# Side-chain swaps in a minibinder against an Actinomycetes AAA domain protein

The target was an AAA domain-containing protein from Actinomycetes, and the sequence used may represent one domain of it. Its largely helical binding site combined nonpolar patches with charged side chains. All structures and binding effects described here were computed, and none is an experimental finding.

Target sequence: MARVLAVANQKGGVAKTTSVSSLGAALTELGQRVLLVDLDPQACLTFSLGLDPDALELSVHDVLLGRLSAGLVVLRTADGSDLLPATIELAGCEAVLLSRTGREHVLRLALAEIVDDYDFVLVDCPPSLGVLTINGLTAADEVVIPLQCETLSHRGVGQLLDTVHDVRRLTNPRLRVRGVLPTLFDGRTAHSRAVLADVAARYQIRVLEPPVARSVRFAEAPGIGRSILTTAARSKGAHAYREHARAIAGLGPTALSGAAAPALLAGRRSRARLIGEGELVGPGRAGERLVAAGLDDLALDDVGLDEVVLDEGDLADDLDDGLVVDDLVDGGLAVDRGGATGVATGSAKAIRQVRAALSRSGR

Starting binder, 75 residues: MKRKRLTEEQYQRRFAILQRLNKVASREYQRAVRMFAKGDEAEGRRALRILKRALRLGRRVSRELWEAYQEQLRE

Co-folded model of the target and the binder:
Amino acid sequence: MARVLAVANQKGGVAKTTSVSSLGAALTELGQRVLLVDLDPQACLTFSLGLDPDALELSVHDVLLGRLSAGLVVLRTADGSDLLPATIELAGCEAVLLSRTGREHVLRLALAEIVDDYDFVLVDCPPSLGVLTINGLTAADEVVIPLQCETLSHRGVGQLLDTVHDVRRLTNPRLRVRGVLPTLFDGRTAHSRAVLADVAARYQIRVLEPPVARSVRFAEAPGIGRSILTTAARSKGAHAYREHARAIAGLGPTALSGAAAPALLAGRRSRARLIGEGELVGPGRAGERLVAAGLDDLALDDVGLDEVVLDEGDLADDLDDGLVVDDLVDGGLAVDRGGATGVATGSAKAIRQVRAALSRSGR
Amino acid sequence: MKRKRLTEEQYQRRFAILQRLNKVASREYQRAVRMFAKGDEAEGRRALRILKRALRLGRRVSRELWEAYQEQLRE
Repeated sequence: MARVLAVANQKGGVAKTTSVSSLGAALTELGQRVLLVDLDPQACLTFSLGLDPDALELSVHDVLLGRLSAGLVVLRTADGSDLLPATIELAGCEAVLLSRTGREHVLRLALAEIVDDYDFVLVDCPPSLGVLTINGLTAADEVVIPLQCETLSHRGVGQLLDTVHDVRRLTNPRLRVRGVLPTLFDGRTAHSRAVLADVAARYQIRVLEPPVARSVRFAEAPGIGRSILTTAARSKGAHAYREHARAIAGLGPTALSGAAAPALLAGRRSRARLIGEGELVGPGRAGERLVAAGLDDLALDDVGLDEVVLDEGDLADDLDDGLVVDDLVDGGLAVDRGGATGVATGSAKAIRQVRAALSRSGR
Repeated sequence: MKRKRLTEEQYQRRFAILQRLNKVASREYQRAVRMFAKGDEAEGRRALRILKRALRLGRRVSRELWEAYQEQLRE
């Protein structure tokens, strides 16, 4: 049974994305099956995991629009977690979602098919309280609130908690606040500790331990495709995220558990299919399962392209005139229920082949 | 950047087209994977061609809908 954690704060620059990538890597080190969901059109999580958002053809945008099952879009990262990536096109998703009944539930329903392939799902919400964040909170069991401990930082906590209250009442009654995750923390000043104490007292919420200290090591990782757990494995930052991951997984502190480091490395190797060189990471765990389980409703051989009325120019004219693309809709097509037998190994290779071809398509 | 003002009927028609394109994309992705896994290169490439077109058209329709929605908000 997957536990879904939303990581949310409407204020940017609070290390929200770093917290998602680092927590995901730490849970993976513990042998957990982890899915990361990038729900931010800026795609910072996707970029920090080594993917160029501008080169991706498939993203969470396609999933939220109902184009593709989430399992077919999910990618395996170098750290051994899976990623449902974002692109800038996600910014336009709000308009389409707002025209649909059940717009708050779209992510939850999209994830429902694949959540059982994972122990944890971490959702990196955008720095807003709009419909994308509402989808993250509606899909989640718990919310974690990264908080930079500066003078006015706590005011945003109240606004987020009001939104969490509305979500709990209207779309997700099981949603709980796990607590505030102190980030960019400077424990050598009385001010940082006073801010944390004020947040805890004012909002009656837990302050998660340990705080995550400010470190240039976090700023050096973007675009390398790795978390601080790989680039600075012995740092205070890496240690902090390992302790948070152990707490989330229901394990005791590292000092009480002794020397468990070999199990962390083994867990990473046991879950990872190494990302293919260069252009694409490999398919995600859920994608391989969905293809192996068979593909229903496939049989339509002659839809759109047999009635080649459209080229790149014709679509613009068709949309101006209100033309429906009838060649894509018409076809008395037979359902082909060809077996999935003998497809399991070839399916992973076939998925990589299809995704590679899409990346070369241009725009 | 050209902004397109749409009537309600035009908006709903484009939304319906997007939904159909999304179904086509899902179907042809799965078909491409299945055919390539079977070693049927010709049918795999055919499905892939349809998939690429459905994705391209779907992105254009999504962009048109987003621009029309933005225009409504300027009211």

In the starting model, two binder helices lay across the site. Binder Tyr29, Val33, Phe36, Leu48, Leu51 and Leu55 covered a surface that included target Leu58, Val354 and Leu358. Binder Asn22 and Ser62 hydrogen-bonded to target Arg67, while binder Phe15, Trp66 and Tyr69 met the stretch from target Ala91 to Arg100. Each trial applied one or more swaps to the reference, meaning the best binder up to that point.

## The helical faces and their flanks

Trial 1 put aspartate in place of Leu55, and the variant came out behind in the prediction. The leucine, in the binder's second helix, had packed against target Leu58 and Leu358. The variant could not be placed reliably, plausibly because a short, charged side chain is costly to bury between leucines.

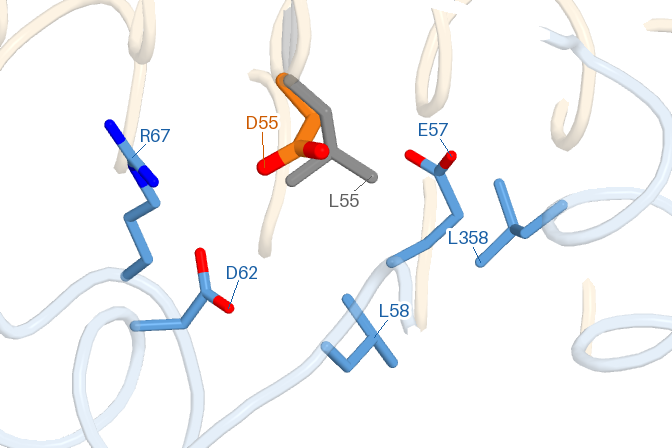
Aspartate in place of binder Leu55, overlaid on the earlier pose near target Leu58 and Leu358, with the old side chain gray, the new one orange and target residues blue. The close-ups each come from a single predicted structure, whose polar contacts are dashed; the text counts only contacts that most of the models share.

Trial 2 combined valine in place of Ala37 with tyrosine in place of Arg46, and predicted binding was reduced. In the first helix, Ala37 had only grazed target Gly346, Ser347 and Ala350; in the second, Arg46 had no stable partner. No dependable pose emerged. Branched valine may have crowded the target, but neither swap was tested alone.

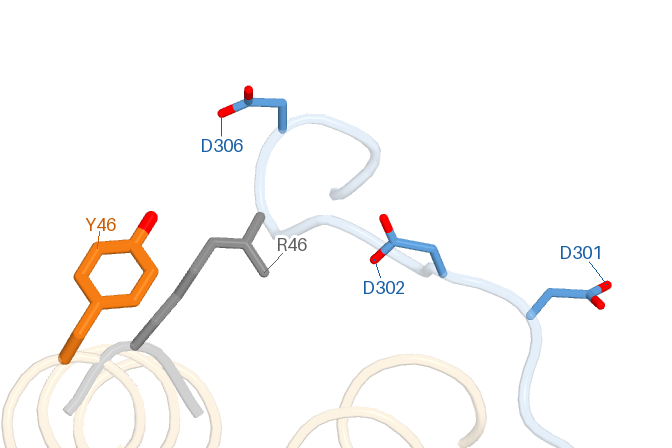
Tyrosine in place of binder Arg46, with target Asp301, Asp302 and Asp306.

With asparagine in place of Arg20, trial 3 fell behind in the prediction. This first-helix arginine had made no persistent target contact, yet the variant's placement was uncertain. Lost attraction to the acidic target, or asparagine's poor helix propensity, could have contributed.

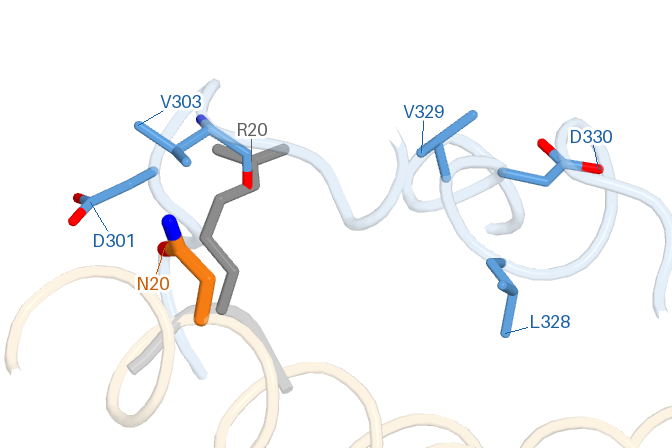
Asparagine in place of binder Arg20, with target Asp301, Val303 and Asp330.

Predicted binding was reduced in trial 4, which used tyrosine in place of Arg31 in the first helix. The arginine had lacked a regular partner, and the variant had no trustworthy pose, so contacts did not explain the result.

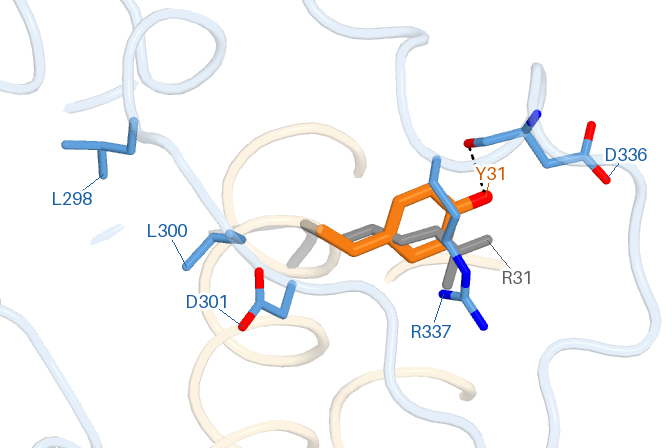
Tyrosine in place of binder Arg31, with target Leu300, Asp301 and Asp336.

Valine in place of Arg53, in trial 5, also came out behind in the prediction. This second-helix arginine had no consistent contact, and the new complex was poorly defined. Like the preceding arginine swaps, it removed positive charge, suggesting a role for longer-range attraction.

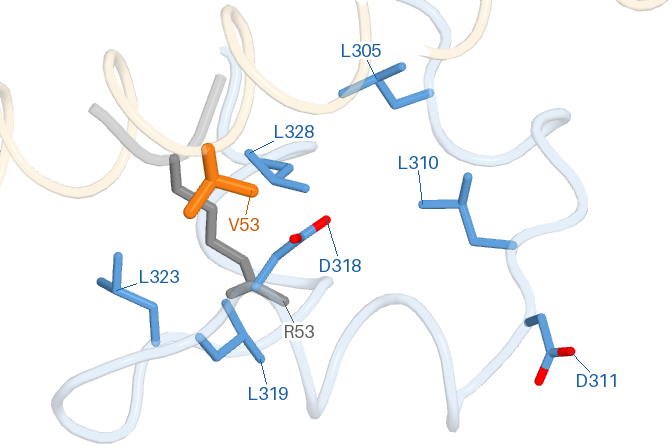
Valine in place of binder Arg53, with target Leu305, Asp311 and Asp318.

Trial 6 placed valine at the position of Tyr29, and predicted binding was reduced. From the first helix, the tyrosine had packed against target Leu58, Leu68, Leu72 and Val354, and hydrogen-bonded to Arg355 and the Leu72 backbone. The variant found no reliable pose, probably because valine lacks both the ring's reach and its hydroxyl. The starting design remained the reference.

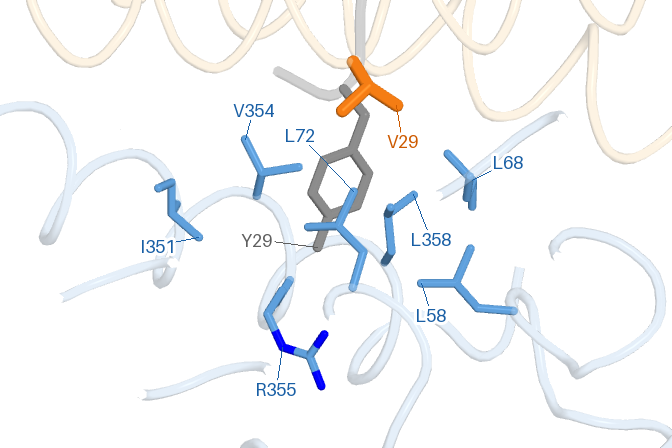
Valine in place of binder Tyr29, with target Leu58, Leu72, Val354 and Arg355.

## The Gly92 patch and the interface margins

Trial 7 introduced tyrosine in place of Trp66 and came out ahead in the prediction. The second-helix tryptophan had rested on target Ala91 and Gly92, whereas tyrosine covered Gly92 and Ala95. The pose shifted, and binder Arg34 gained a salt bridge to target Asp296. The smaller ring may have settled better on these small residues, although the gain could also have come from the repositioning. This variant became the reference.

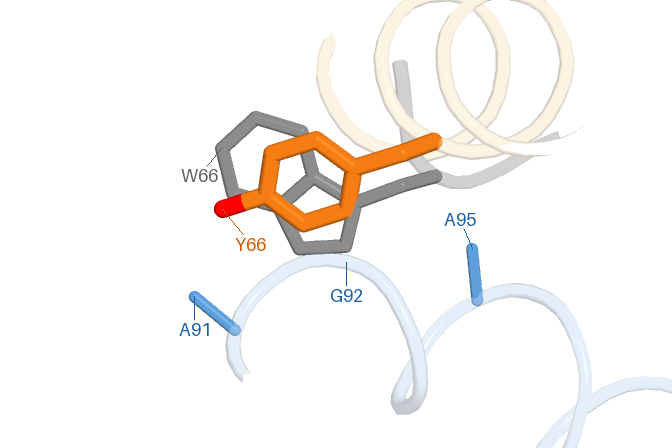
Tyrosine in place of binder Trp66, with target Ala91, Gly92 and Ala95.

In trial 8, methionine in place of Asn22 and serine in place of Glu41 left the design far behind in the prediction. First-helix Asn22 had hydrogen-bonded to target Arg67 and the Leu65 backbone, and second-helix Glu41 to target Gln353. The variant had no credible placement. Methionine cannot reproduce an amide's hydrogen bonds and serine has less reach than glutamate, so either swap could have been responsible.

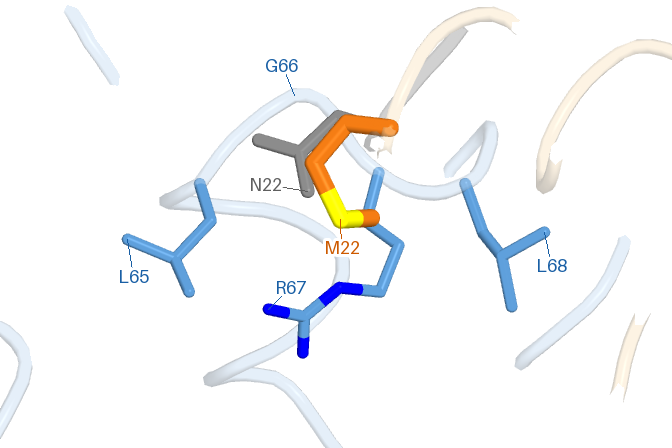
Methionine in place of binder Asn22, overlaid on the earlier pose beside target Leu65, Gly66 and Arg67.

Lysine in place of Gly39 left predicted binding essentially unchanged in trial 9. The glycine, in the loop between the binder helices, had brushed target Thr341 and Val343 to Thr345; lysine found no lasting partner. Binder Arg14 and Arg34 lost salt bridges to target Asp318 and Asp296, respectively, and binder Val33 left target Val291. These contacts appeared dispensable, and the reference was kept.

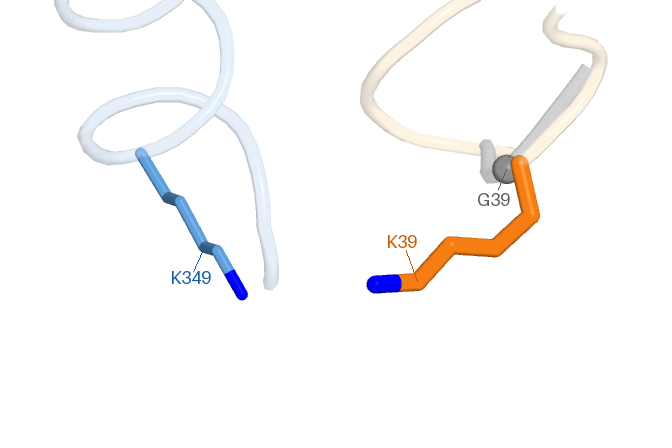
Lysine in place of binder Gly39 near target Lys349, with the old binder overlaid on the new pose.

Trial 10 paired lysine in place of Leu18 with arginine in place of Ile50, and predicted binding was reduced. First-helix Leu18 had packed on target Val96, but lysine only skimmed target His61 and Asp62. In the second helix, arginine exchanged isoleucine's faint contact with target Leu305 and Leu328 for a salt bridge to Asp330. The pose moved and added some packing elsewhere, but binder Asn22 lost its hydrogen bonds and binder Arg14 its salt bridge. Those losses may have outweighed the gains, though the swaps' separate effects were unresolved.

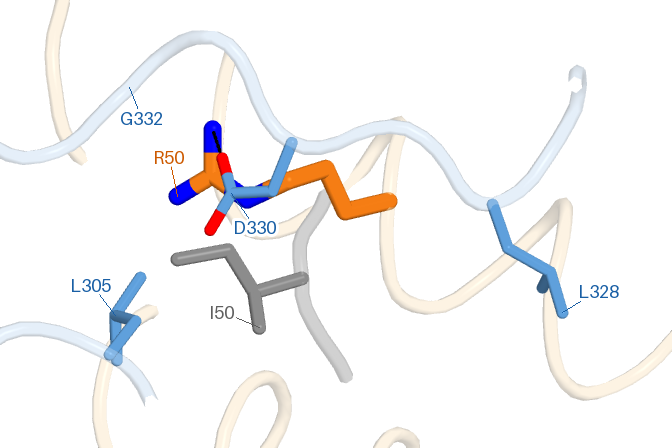
Arginine in place of binder Ile50, with target Leu305, Leu328 and Asp330.

## The Arg67 region and neighboring surfaces

With arginine in place of Ile17 and glutamate in place of Ser62, trial 11 came out far ahead in the prediction. First-helix Ile17 had packed on target Leu310, whereas arginine formed a salt bridge with target Glu307. In the second helix, glutamate replaced serine's hydrogen bond to target Arg67 with a salt bridge, hydrogen-bonded to His61, and packed against His61 and Leu65. As the pose shifted, binder Tyr11 gained a hydrogen bond to the backbone of target Ala95. Both swaps matched opposite charges on the target, a likely source of the gain, but neither could be credited alone. Both joined Tyr66 in the new reference.

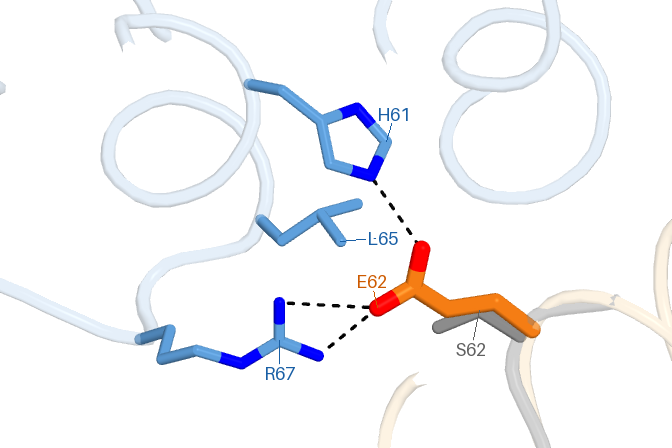
Glutamate in place of binder Ser62 beside target His61, Leu65 and Arg67, with the old binder overlaid on the new pose.

Trial 12, with arginine in place of Lys23, was about level in the prediction. The first-helix lysine had no steady partner, and arginine made only glancing contact with target Val303. Contacts elsewhere rearranged, including a new hydrogen bond from binder Gln12 to target Ser99. The swap preserved charge at a marginal position, which may explain its neutrality, and it was not retained.

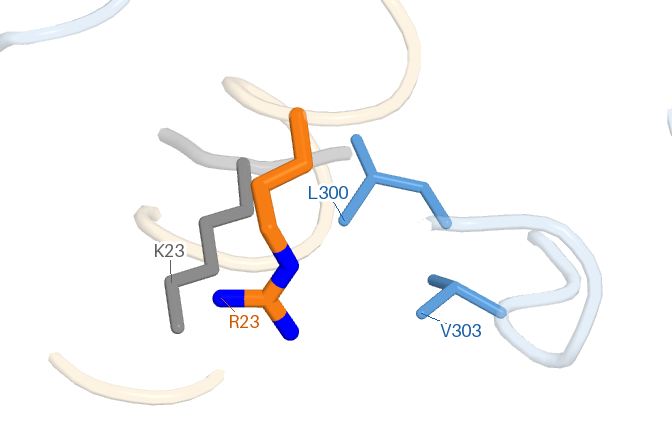
Arginine in place of binder Lys23, with target Leu300 and Val303.

Histidine in place of Asn22 and tryptophan in place of Tyr66 sharply reduced predicted binding in trial 13. In a shifted pose, histidine packed against target Gly66 and Arg67 but lacked asparagine's hydrogen bonds to Arg67 and the Leu65 backbone. Tryptophan covered target Gly92 and Ala95, as tyrosine had. The missing hydrogen bonds were a plausible cause, but restoring tryptophan also reversed an earlier gain, so both swaps may have contributed.

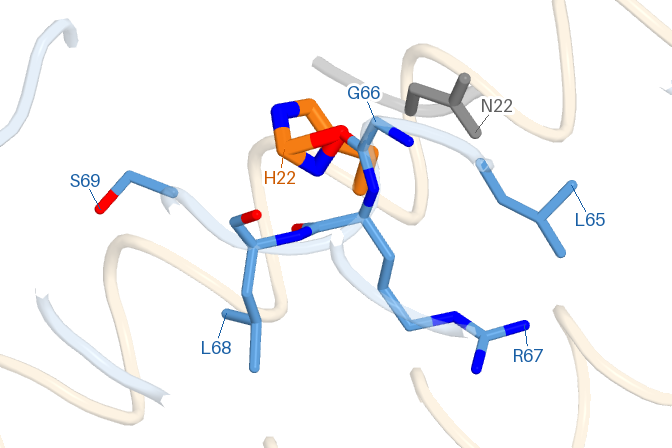
Histidine in place of binder Asn22, with target Leu65, Gly66 and Arg67.

Trial 14 used serine in place of Ala25 and glutamate in place of Arg60, with little change in predicted binding. Despite a shift in pose, serine packed against target Arg67 from the first helix, as alanine had. Neither side chain at second-helix position 60 held a target contact, indicating that not every binder arginine was needed. The reference stood.

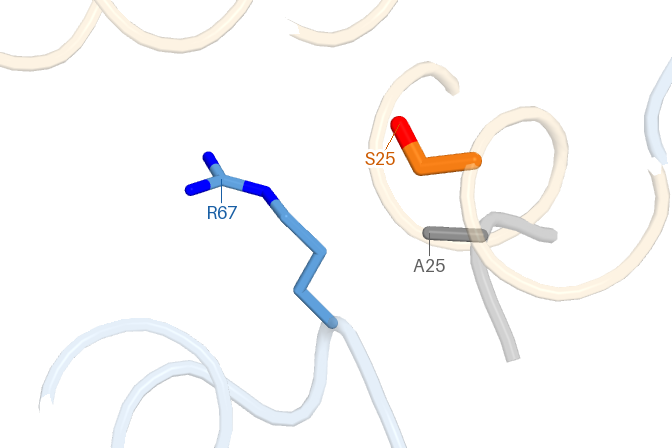
Serine in place of binder Ala25, with target Arg67.

Methionine in place of Leu18 put trial 15 behind in the prediction. In this reference, the leucine lay only lightly against target Arg67 and Val96, while methionine packed on Val96. The pose shifted, however: binder Ile50 reached target Asp327, but binder Val24 and Leu48 lost their packing on target Val308 and Leu358, respectively. As with lysine here, a longer, flexible side chain may have disturbed the wider fit.

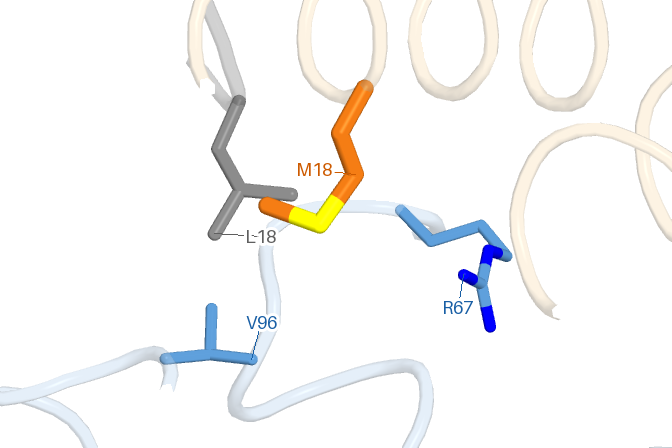
Methionine in place of binder Leu18, with target Arg67 and Val96.

## The interface as a whole

The best design was that of trial 11, carrying Arg17, Glu62 and Tyr66. It came out far ahead of the start in the prediction, with a confidently modelled interface.

Final binder: MKRKRLTEEQYQRRFARLQRLNKVASREYQRAVRMFAKGDEAEGRRALRILKRALRLGRRVERELYEAYQEQLRE

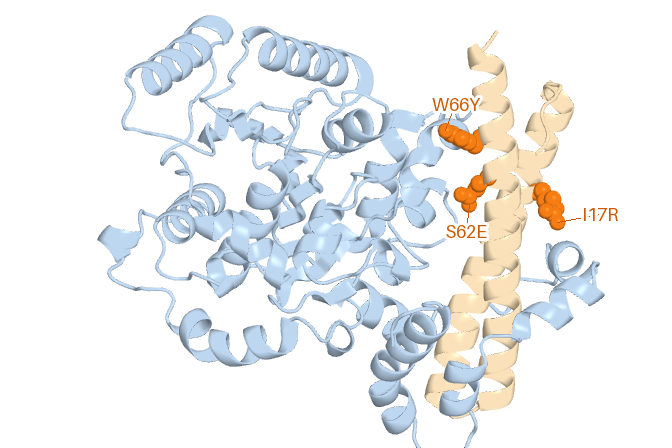
The final complex, with the target pale blue, the binder pale orange and side chains that differ from the start as orange spheres.

The predictions favored a hydrophobic center, with binder Tyr29 and Leu55 against target Leu58 and its neighbors, flanked by the untested binder Val33, Phe36, Leu48 and Leu51. Around target Arg67, they favored the hydrogen-bonding amide of binder Asn22 and the carboxylate of binder Glu62, although both were changed only in paired swaps. Tyrosine was preferred to tryptophan at binder position 66, and leucine to methionine at 18.

The target's acidic surface appeared to suit positive side chains: in the final model, binder Arg17 and Arg20 paired with target Glu307, while binder Arg53 and Arg56 met target Asp318. Binder positions 23, 25, 39 and 60 tolerated the swaps tried. The predictions argued against burying a charge at 55, shrinking Tyr29, losing the hydrogen bonds of Asn22, or putting neutral residues in place of Arg20, Arg31 or Arg53.